Nanobody replacements against RNA 2',3'-cyclic phosphodiesterase

The target is the RNA 2',3'-cyclic phosphodiesterase of Aquifex aeolicus.

Target sequence: MKVVRAFVGFFTSKSINEVAERIKKEVDLKIMGKWVEPQNVHMTLQFLGDITEAQAIEVIKNLQEISKKNIPFRIKYKGLGVFPDVKRPRVLWIGVSEGANKLTNLAKEVARLNAKKGIIPKNSKNFVPHVTICRIKSYDRKTLNELLRKYRTVEFGEDEVNKIALISSTLTSVGPIYTVVEEFYLGG

Starting nanobody, numbered sequentially along its chain: QLQLVESGGGLVQAGGSLRLSCTASGSVLSMGWFRQGPGKEREFVAYISADGFVTYYADSVKGRFTISRDNAKNTLYLQMNSLKSEDTAVYYCAARSGGSNYYDVWGKGTRVTVSS

The predicted pose of the binder on its target:
């Protein structure tokens, strides 16, 4: 039985796709890790892990239903943050100001419908709207603190959330390749 | 305007095989095959996702038909094995164009006749 590693989400617009490269250059080698390439910058609404073809079909049906019940909305990207916390930063991300509640509600609806079909990913956590730009391996504490402070109120851009997709990921020797399995436009 | 052109239809004896092709004039998202038999409404046959990972079949053809696609050639296929007289129909290729949540591009169809 074939499986694919997948998530529900969407790729971000050009307005923020290059932020990871700009921040990487700004911090030079004082924050090191896996910086996200522009073509891979995305918003995850629900990570699914490994799913079967049968599970993917059910997710696709759920996304189609969700697309009929939701209209497009604007989001604004603002600030930098880290997970799990500033004492042990492992993920550097861009936050969402405007539209964060609508993203959270959309993510909850995705998770609710998938759960009704028995699709309940392991390690599910409370959704926090974010766009990952670096998976940190090492960092200078002063540099990270200054970066977070500097960008706390900076707006990086905006998107219209007008579609949701099932996206698969394949890890290759040169990094992940993300592929749209299926997508639906909101309000349709 | 995006177009779909089917080919490969014809006359075949029951138990035989036939391969349908459908070429799109440009990039499309998910695709499918539908068919309309004599005096019947058009019915779903098979689905394939935009990347080809997910396939789904009507119960009447499951195990006998195989849908596939070659995105480099913008071409969809339907391999039909163990054909039955009930498979006699005009077979239509359908696709989702960008910006649509439903099959909004259709071919003109190719006729398959299965003789007993």
């Amino acid at each position: 039985m074939k499986v694919v590693r997948a998530f529900v989400g969407f790729f971000t617009s050009k307005s923020i796709n290059e932020v990871a490269e700009r921040i990487k250059k700004e911090v030079d080698l004082k924050i090191m890790g896996k910086w996200v390439e522009p073509q891979n910058v995305h918003m995850t609404l629900q990570f699914l892990g490994d799913i079967t073809e049968a599970q993917a079909i059910e997710v696709i049906k759920n996304l189609q239903e969700i697309s009929k019940k939701n209209i497009p909305f604007r989001i604004k990207y603002k600030g930098l943050g880290v997970f799990p916390d500033v004492k042990r930063p492992r993920v550097l991300w861009i936050g969402v100001s405007e539209g964060a509640n609508k993203l959270t509600n959309l993510a909850k609806e995705v998770a609710r419908l998938n759960a009704k079909k028995g699709i309940i990913p392991k390690n599910s956590k409370n959704f926090v709207p974010h766009v990952t730009i670096c998976r940190i391996k090492s960092y200078d504490r002063k540099t990270l603190n200054e970066l977070l402070r500097k960008y706390r109120t900076v707006e990086f851009g905006e998107d219209e959330v007008n579609k949701i997709a099932l996206i698969s990921s394949t890890l290759t020797s040169v990094g992940p390749i993300y592929t749209v399995v299926e997508e639906f436009y909101l309000g349709g | 305007q995006l177009q779909l052109v089917e080919s490969g239809g014809g006359l075949v004896q029951a138990g035989g095989s036939l391969r349908l092709s459908c070429t799109a004039s440009g990039s499309v998202l998910s695709m499918g095959w539908f068919r309309q038999g004599p005096g019947k409404e058009r019915e779903f046959v098979a689905y394939i996702s935009a990347d080809g990972f997910v396939t789904y079949y009507a119960d009447s053809v499951k195990g006998r038909f195989t849908i596939s696609r070659d995105n480099a050639k913008n071409t969809l296929y339907l391999q039909m094995n163990s054909l039955k007289s009930e498979d006699t129909a005009v077979y239509y290729c359908a696709a989702r164009s960008g910006g649509s949540n439903y099959y909004d591009v259709w071919g003109k169809g190719t006729r398959v006749t299965v003789s007993s």

Every structure and outcome here comes from a computed prediction of the interface, not from a measurement.

Trial 1. With the starting nanobody as the reference, what does L29G in its first binding loop, CDR1, do? Result: The variant scores about level with the reference and is not kept. L29 only grazes the target's E183, and glycine makes no lasting contact. Elsewhere, the binder's G99 gains a backbone hydrogen bond to target Y185, while its R96 loses one to target E183. The leucine seems to contribute little here.

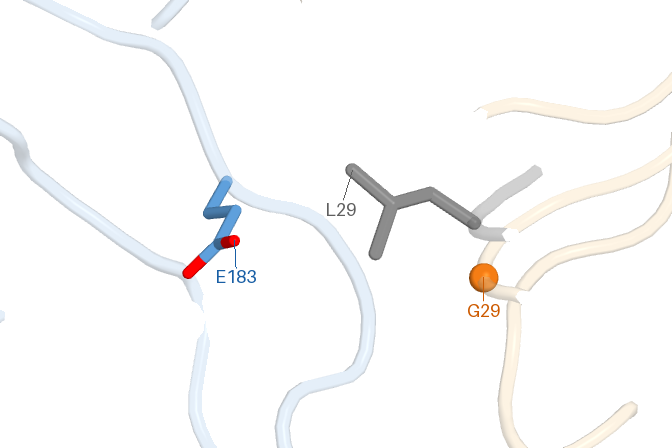
L29G beside target E183, with the old side chain in gray, the new one in orange and target residues in blue. The close-ups each come from a single predicted structure, whose polar contacts are dashed; some don't hold up in repeat predictions, and the text doesn't count them.

Trial 2. What happens when G99W and N101Q are made together in CDR3? Result: The design scores far below the reference. N101 had rested against target F184 and Y185 and hydrogen-bonded to the Y185 backbone, with the binder's G99 just brushing that tyrosine. The variant has no reliable placement on the target. Tryptophan may be too bulky, or glutamine too long to keep the bond, but the two effects cannot be separated.

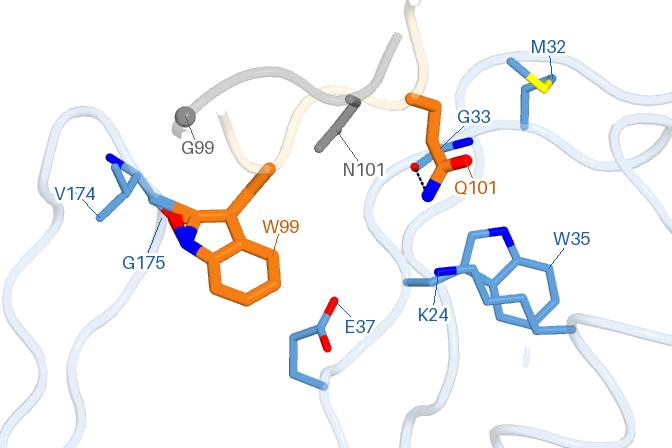
N101Q and G99W, with the reference overlaid on the variant, near target K24, M32, W35, E37 and V174.

Trial 3. How does the design respond to D51M in CDR2? Result: Predicted binding is essentially unchanged, and the reference stays. Aspartate lies against T179 and V181 on a target strand, whereas methionine touches only T179, and nearby contacts shift in both directions. Trading the charge for a hydrophobic side chain apparently brings no net benefit.

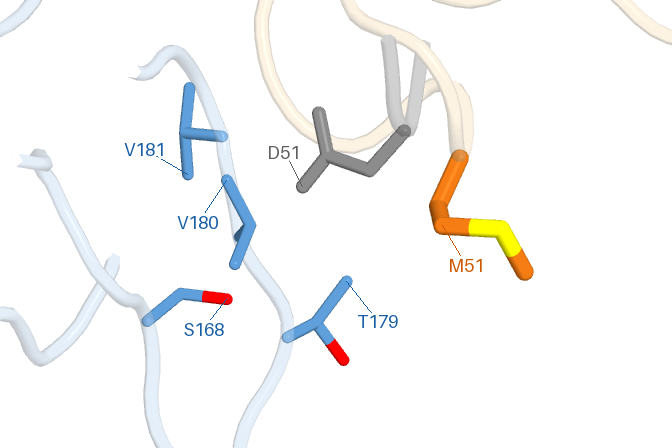
D51M with target S168, T179, V180 and V181.

Trial 4. What comes of exchanging a CDR2 ring for a flexible chain through F53M? Result: This is a much poorer predicted binder. The phenylalanine had nestled against target K2, V3, V4 and E53, and with methionine the position of the nanobody becomes uncertain. Hydrophobicity alone seems insufficient, and the broad, rigid ring may be what fits this patch.

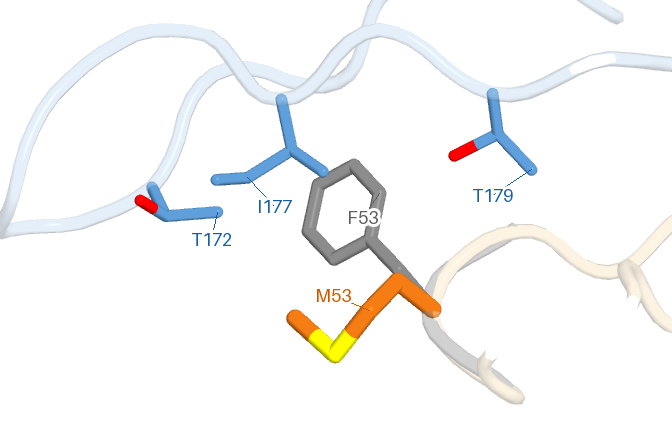
F53M, with the reference overlaid on the variant, near target T172, I177 and T179.

Trial 5. What is the joint effect of A50I in CDR2 and R96N in CDR3? Result: The pair is expected to give a far weaker binder. In the reference, A50 forms a backbone-to-backbone hydrogen bond with target V181, while R96 makes a salt bridge with target E182 and bonds to the E183 backbone. No dependable complex is modelled for the variant. Branched isoleucine could crowd the backbone pairing, and short, neutral asparagine cannot form the salt bridge. Either or both may be responsible.

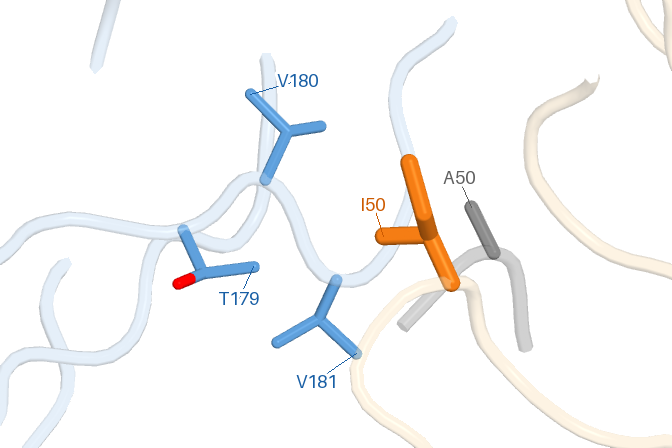
A50I alongside target T179, V180 and V181.

Trial 6. How does V54R in CDR2 fare? Result: It scores far below the reference. Valine had packed against I57 and I60 on a target helix, and the arginine variant finds no convincing binding position. A long, charged side chain is probably ill suited to that hydrophobic surface.

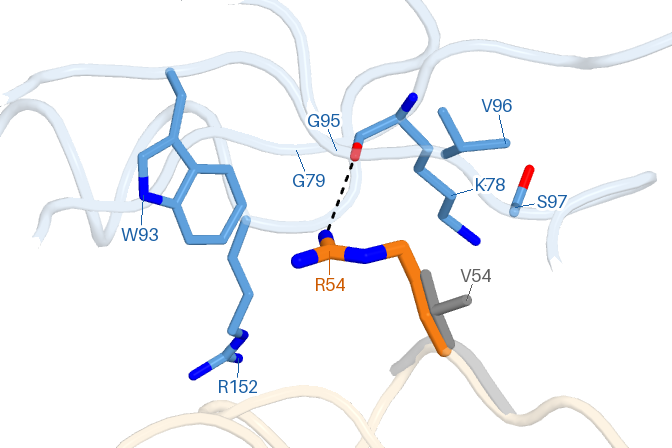
V54R, with the reference overlaid on the variant, near target K78, W93, V96 and R152.

Trial 7. What follows from S30Y in CDR1 combined with Y47K at the edge of CDR2? Result: The variant is a poorer predicted binder and is set aside. Both original residues hydrogen-bond to target E182. The new tyrosine instead lies against target E182 and E183 and bonds to the E183 backbone, while the lysine hardly reaches E182 despite its opposite charge. Losing the hydrogen bonds to that glutamate is a plausible cause, though neither replacement is tested alone.

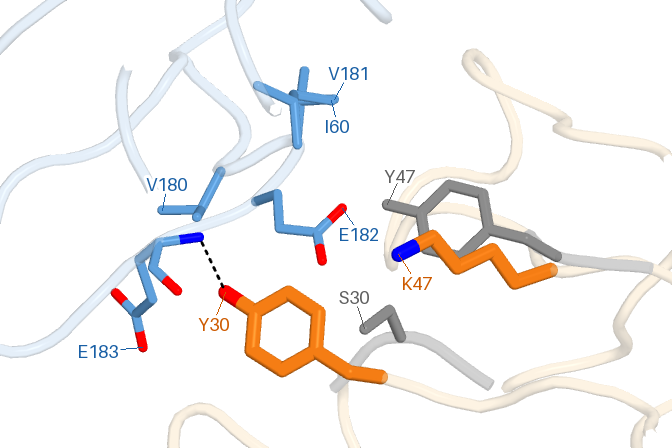
S30Y and Y47K with target I60, V181, E182 and E183.

Trial 8. What does turning an acid into an amide, D51N, do in CDR2? Result: The design scores above the reference and takes its place. Where aspartate simply lay against target T179 and V181, asparagine hydrogen-bonds to S168 and T179 and contacts V180 and V181. Its amide can donate as well as accept hydrogen bonds, which likely suits these hydroxyl-bearing neighbours. Methionine also removed the charge but gave no gain, so the polar bonding appears to matter more than neutrality alone.

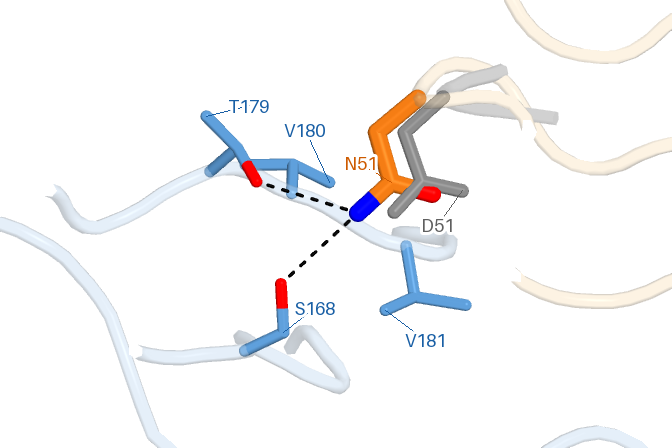
D51N with target S168, T179, V180 and V181.

Trial 9. With N51 carried forward, what is the effect of Y102N in CDR3? Result: The two designs score about the same, so tyrosine stays. Neither residue holds a steady contact with the target, which may explain the indifference. Elsewhere, a backbone hydrogen bond forms between binder G99 and target Y185, and another disappears between binder F53 and target K2.

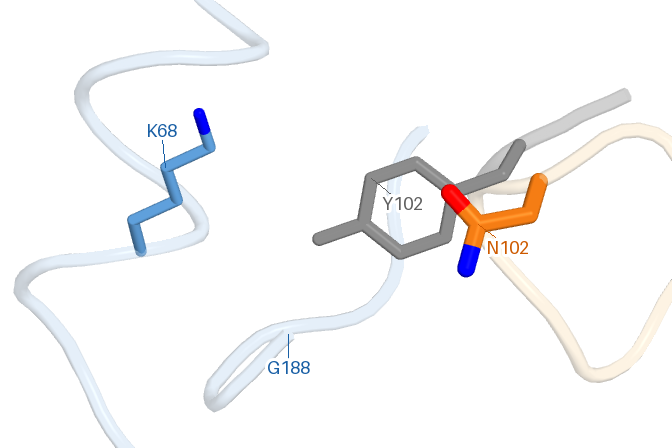
Y102N with target K68 and G188.

Trial 10. How does S49I in CDR2 compare with the reference? Result: A much weaker binder is expected. The small serine had fitted against target V181, whereas the isoleucine variant cannot be placed with confidence. Although isoleucine and valine are chemically compatible, there may be no room for more bulk right beside the backbone bond made by the binder's A50.

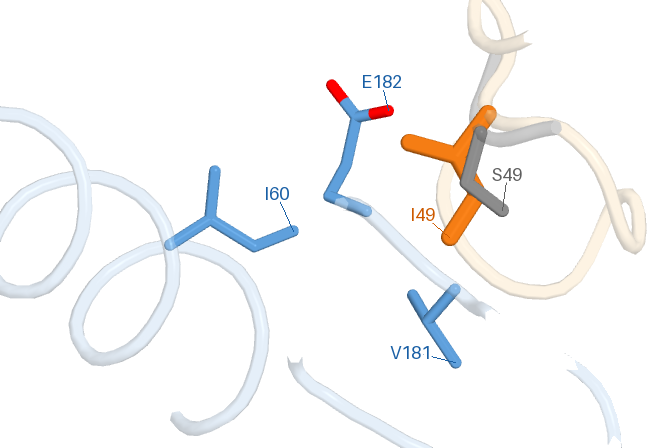
S49I with target I60, V181 and E182.

Trial 11. What do the adjacent CDR2 replacements F53D and V54F do together? Result: They score far below the reference. Aspartate keeps the backbone hydrogen bond that F53 makes to target K2 and the contact with V4, gives up packing against K2 and V3, and adds a salt bridge to K2 and a hydrogen bond to S168. At binder position 54, phenylalanine keeps target A56 and V181, leaves I57, and reaches V4 and E53. CDR3 gains contacts too, so the contacts do not readily explain this large drop.

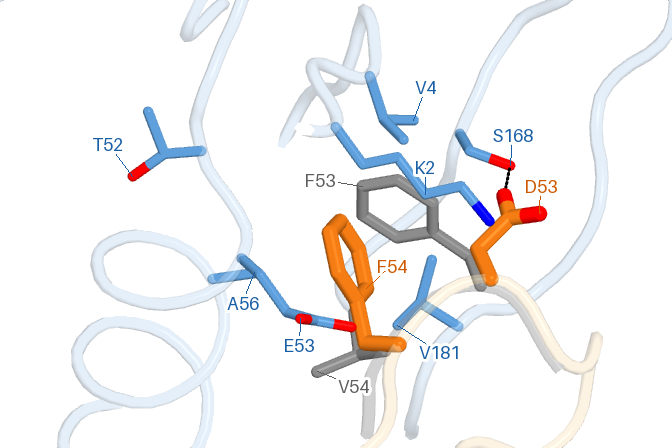
F53D and V54F among target K2, V4, E53, A56, S168 and V181.

Trial 12. What happens when R96K swaps one positive side chain for another in CDR3? Result: The variant is a better predicted binder and becomes the reference. Like arginine, lysine forms a salt bridge with target E182 and a hydrogen bond to the E183 backbone. Its smaller charged tip might fit this strand more comfortably, but the unchanged contacts do not show why it helps.

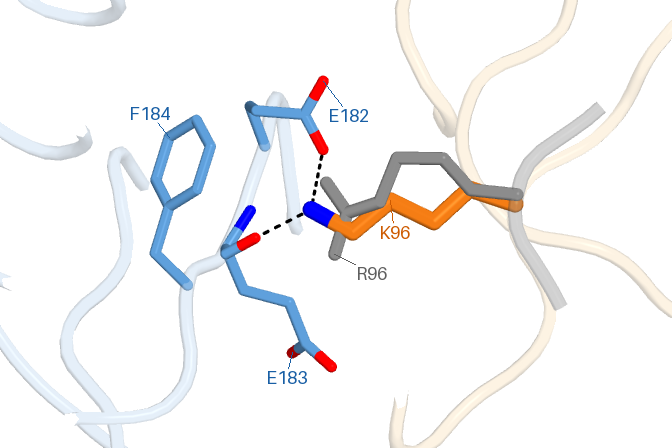
R96K next to target E182, E183 and F184.

Trial 13. On a reference carrying N51 and K96, what does G52A in CDR2 do? Result: It scores below the reference, which is retained. Glycine and alanine alike only skim target K2. Nearby, the binder's F53 gains contact with target K2, V3 and T52, while its V54 loses target V181 and its Y56 loses target I57. The added methyl group may shift the loop unfavorably in this sequence background.

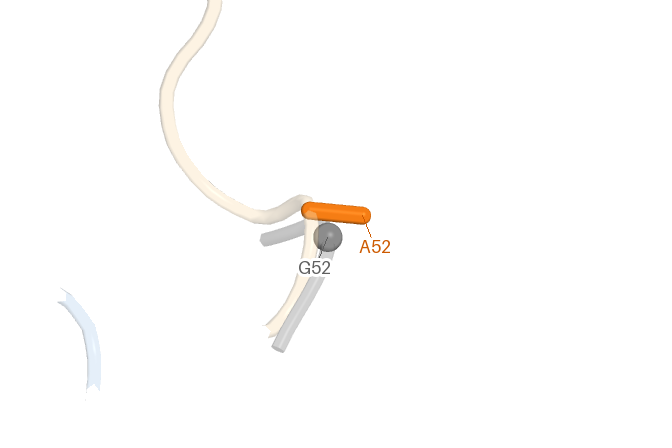
G52A, with no target residue close enough to be drawn.

Trial 14. What comes of placing a negative charge in CDR3 with Y102D? Result: Predicted binding stays about the same, and the replacement is not adopted. Tyrosine lightly touches target G188, and aspartate has no persistent partner. Some CDR2 contacts rearrange, including the loss of a backbone bond between binder N51 and target V180. As with Y102N, the outcome suggests that position 102 is peripheral.

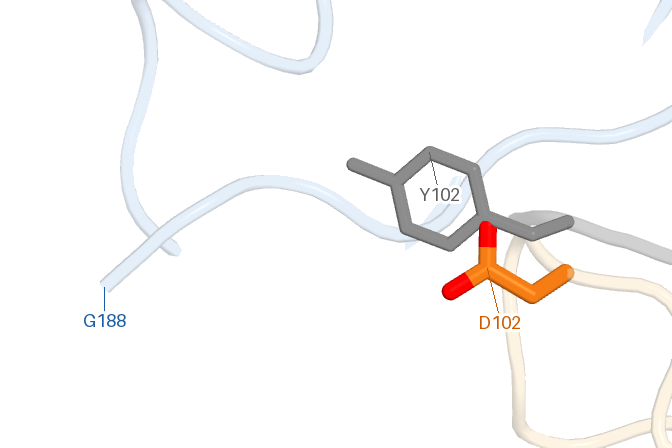
Y102D with target G188.

Trial 15. How does the design fare with F53A in CDR2 and N101F in CDR3? Result: It is a far poorer predicted binder. In the reference, F53 leans on target S168 and makes a backbone hydrogen bond to K2, while N101 lies against target F184 and Y185 and bonds to the Y185 backbone. The variant has no trustworthy modelled arrangement. Alanine removes a packing surface and phenylalanine lacks a hydrogen-bonding side chain, so either could contribute.

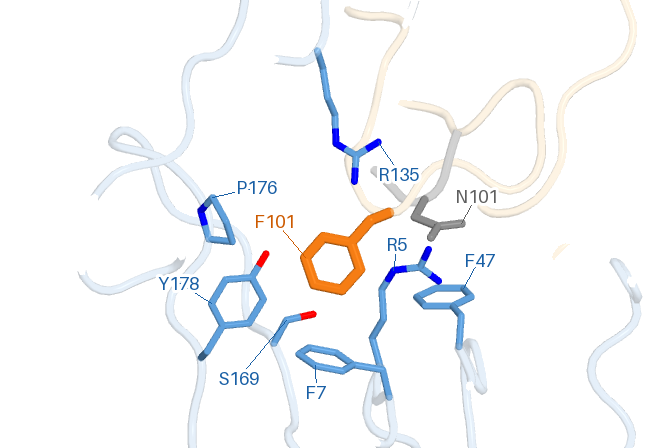
N101F, with the reference overlaid on the variant, near target R5, F7, F47, R135 and Y178.

Trial 16. What is the effect of K96W in CDR3? Result: The variant scores far below the reference. Lysine had supplied the salt bridge to target E182 and the bond to the E183 backbone, and with tryptophan it is unclear where the nanobody sits. Since arginine and lysine both support this interface, a flexible, positive side chain seems important, though tryptophan's bulk could also be at fault.

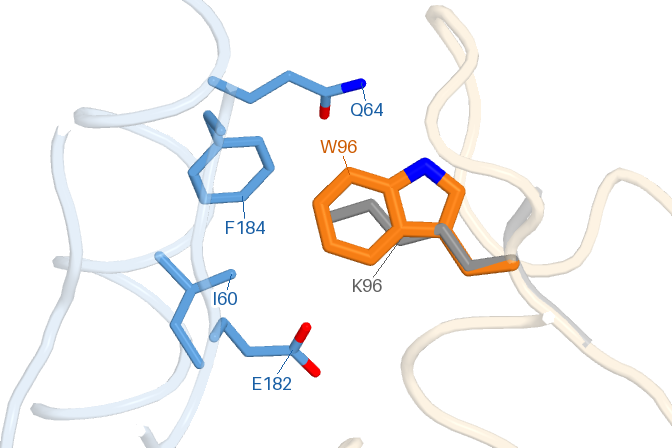
K96W, with the reference overlaid on the variant, near target I60, Q64, E182 and F184.

Trial 17. What happens when L29G in CDR1 and G52A in CDR2 are combined? Result: The design is expected to be a stronger binder, and both replacements are kept. Position 29 gives up its packing against target E183, and position 52 still only skims target K2, so the contacts do not account for the gain. G52A alone scored below this same reference, and L29G alone made little difference to the starting design. Their effects therefore appear to depend on the surrounding sequence, perhaps through loop shape.

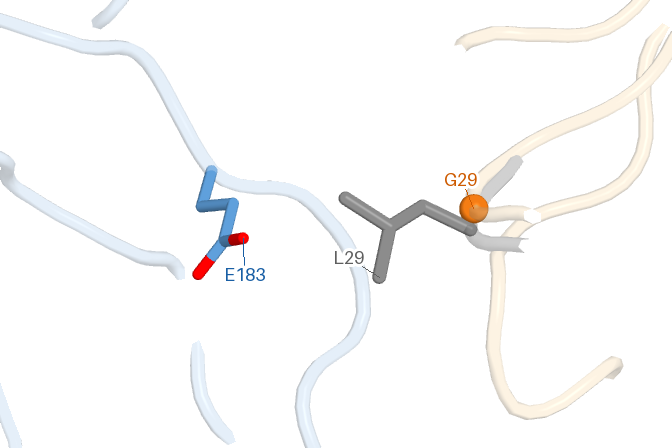
L29G beside target E183.

The best design overall carries L29G, D51N, G52A and R96K. It scores far above the starting nanobody, and its interface is predicted with confidence.

Final sequence: QLQLVESGGGLVQAGGSLRLSCTASGSVGSMGWFRQGPGKEREFVAYISANAFVTYYADSVKGRFTISRDNAKNTLYLQMNSLKSEDTAVYYCAAKSGGSNYYDVWGKGTRVTVSS

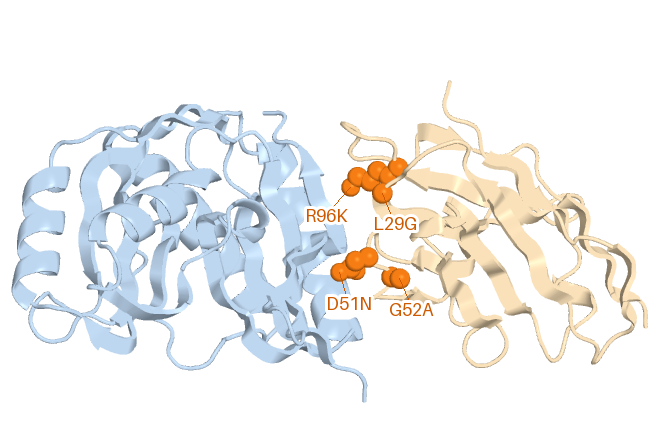
The whole final complex, with the target in pale blue, the binder in pale orange and the side chains that differ from the start as orange spheres.

The predictions favor a binder that follows the target strand from T179 to Y185 with well-placed polar groups. On the nanobody, that means small residues at 49 and 50 beside target V181, and asparagine at 51 to hydrogen-bond with target S168 and T179. Target E182 takes hydrogen bonds from the binder's S30 and Y47 and a salt bridge from position 96, where lysine is preferred to arginine. Further along, the binder's N101 bonds to the backbone of target Y185.

Beside that strand, the predictions favor an aromatic ring at binder position 53 and a compact hydrophobic residue at 54, facing target A56 and I57. The binder's Y47 and Y56 add packing on the same helix, and its T55 bonds to target E53. Binder position 102 tolerates both replacements tried, while G29 and A52 show a benefit only as a pair.

The changes to avoid, by these predictions, are added bulk at binder position 49, loss of the ring at 53, arginine at 54 and tryptophan at 96. Replacements at 30, 47, 50, 99 and 101 also call for caution, although each was tried only alongside a second change.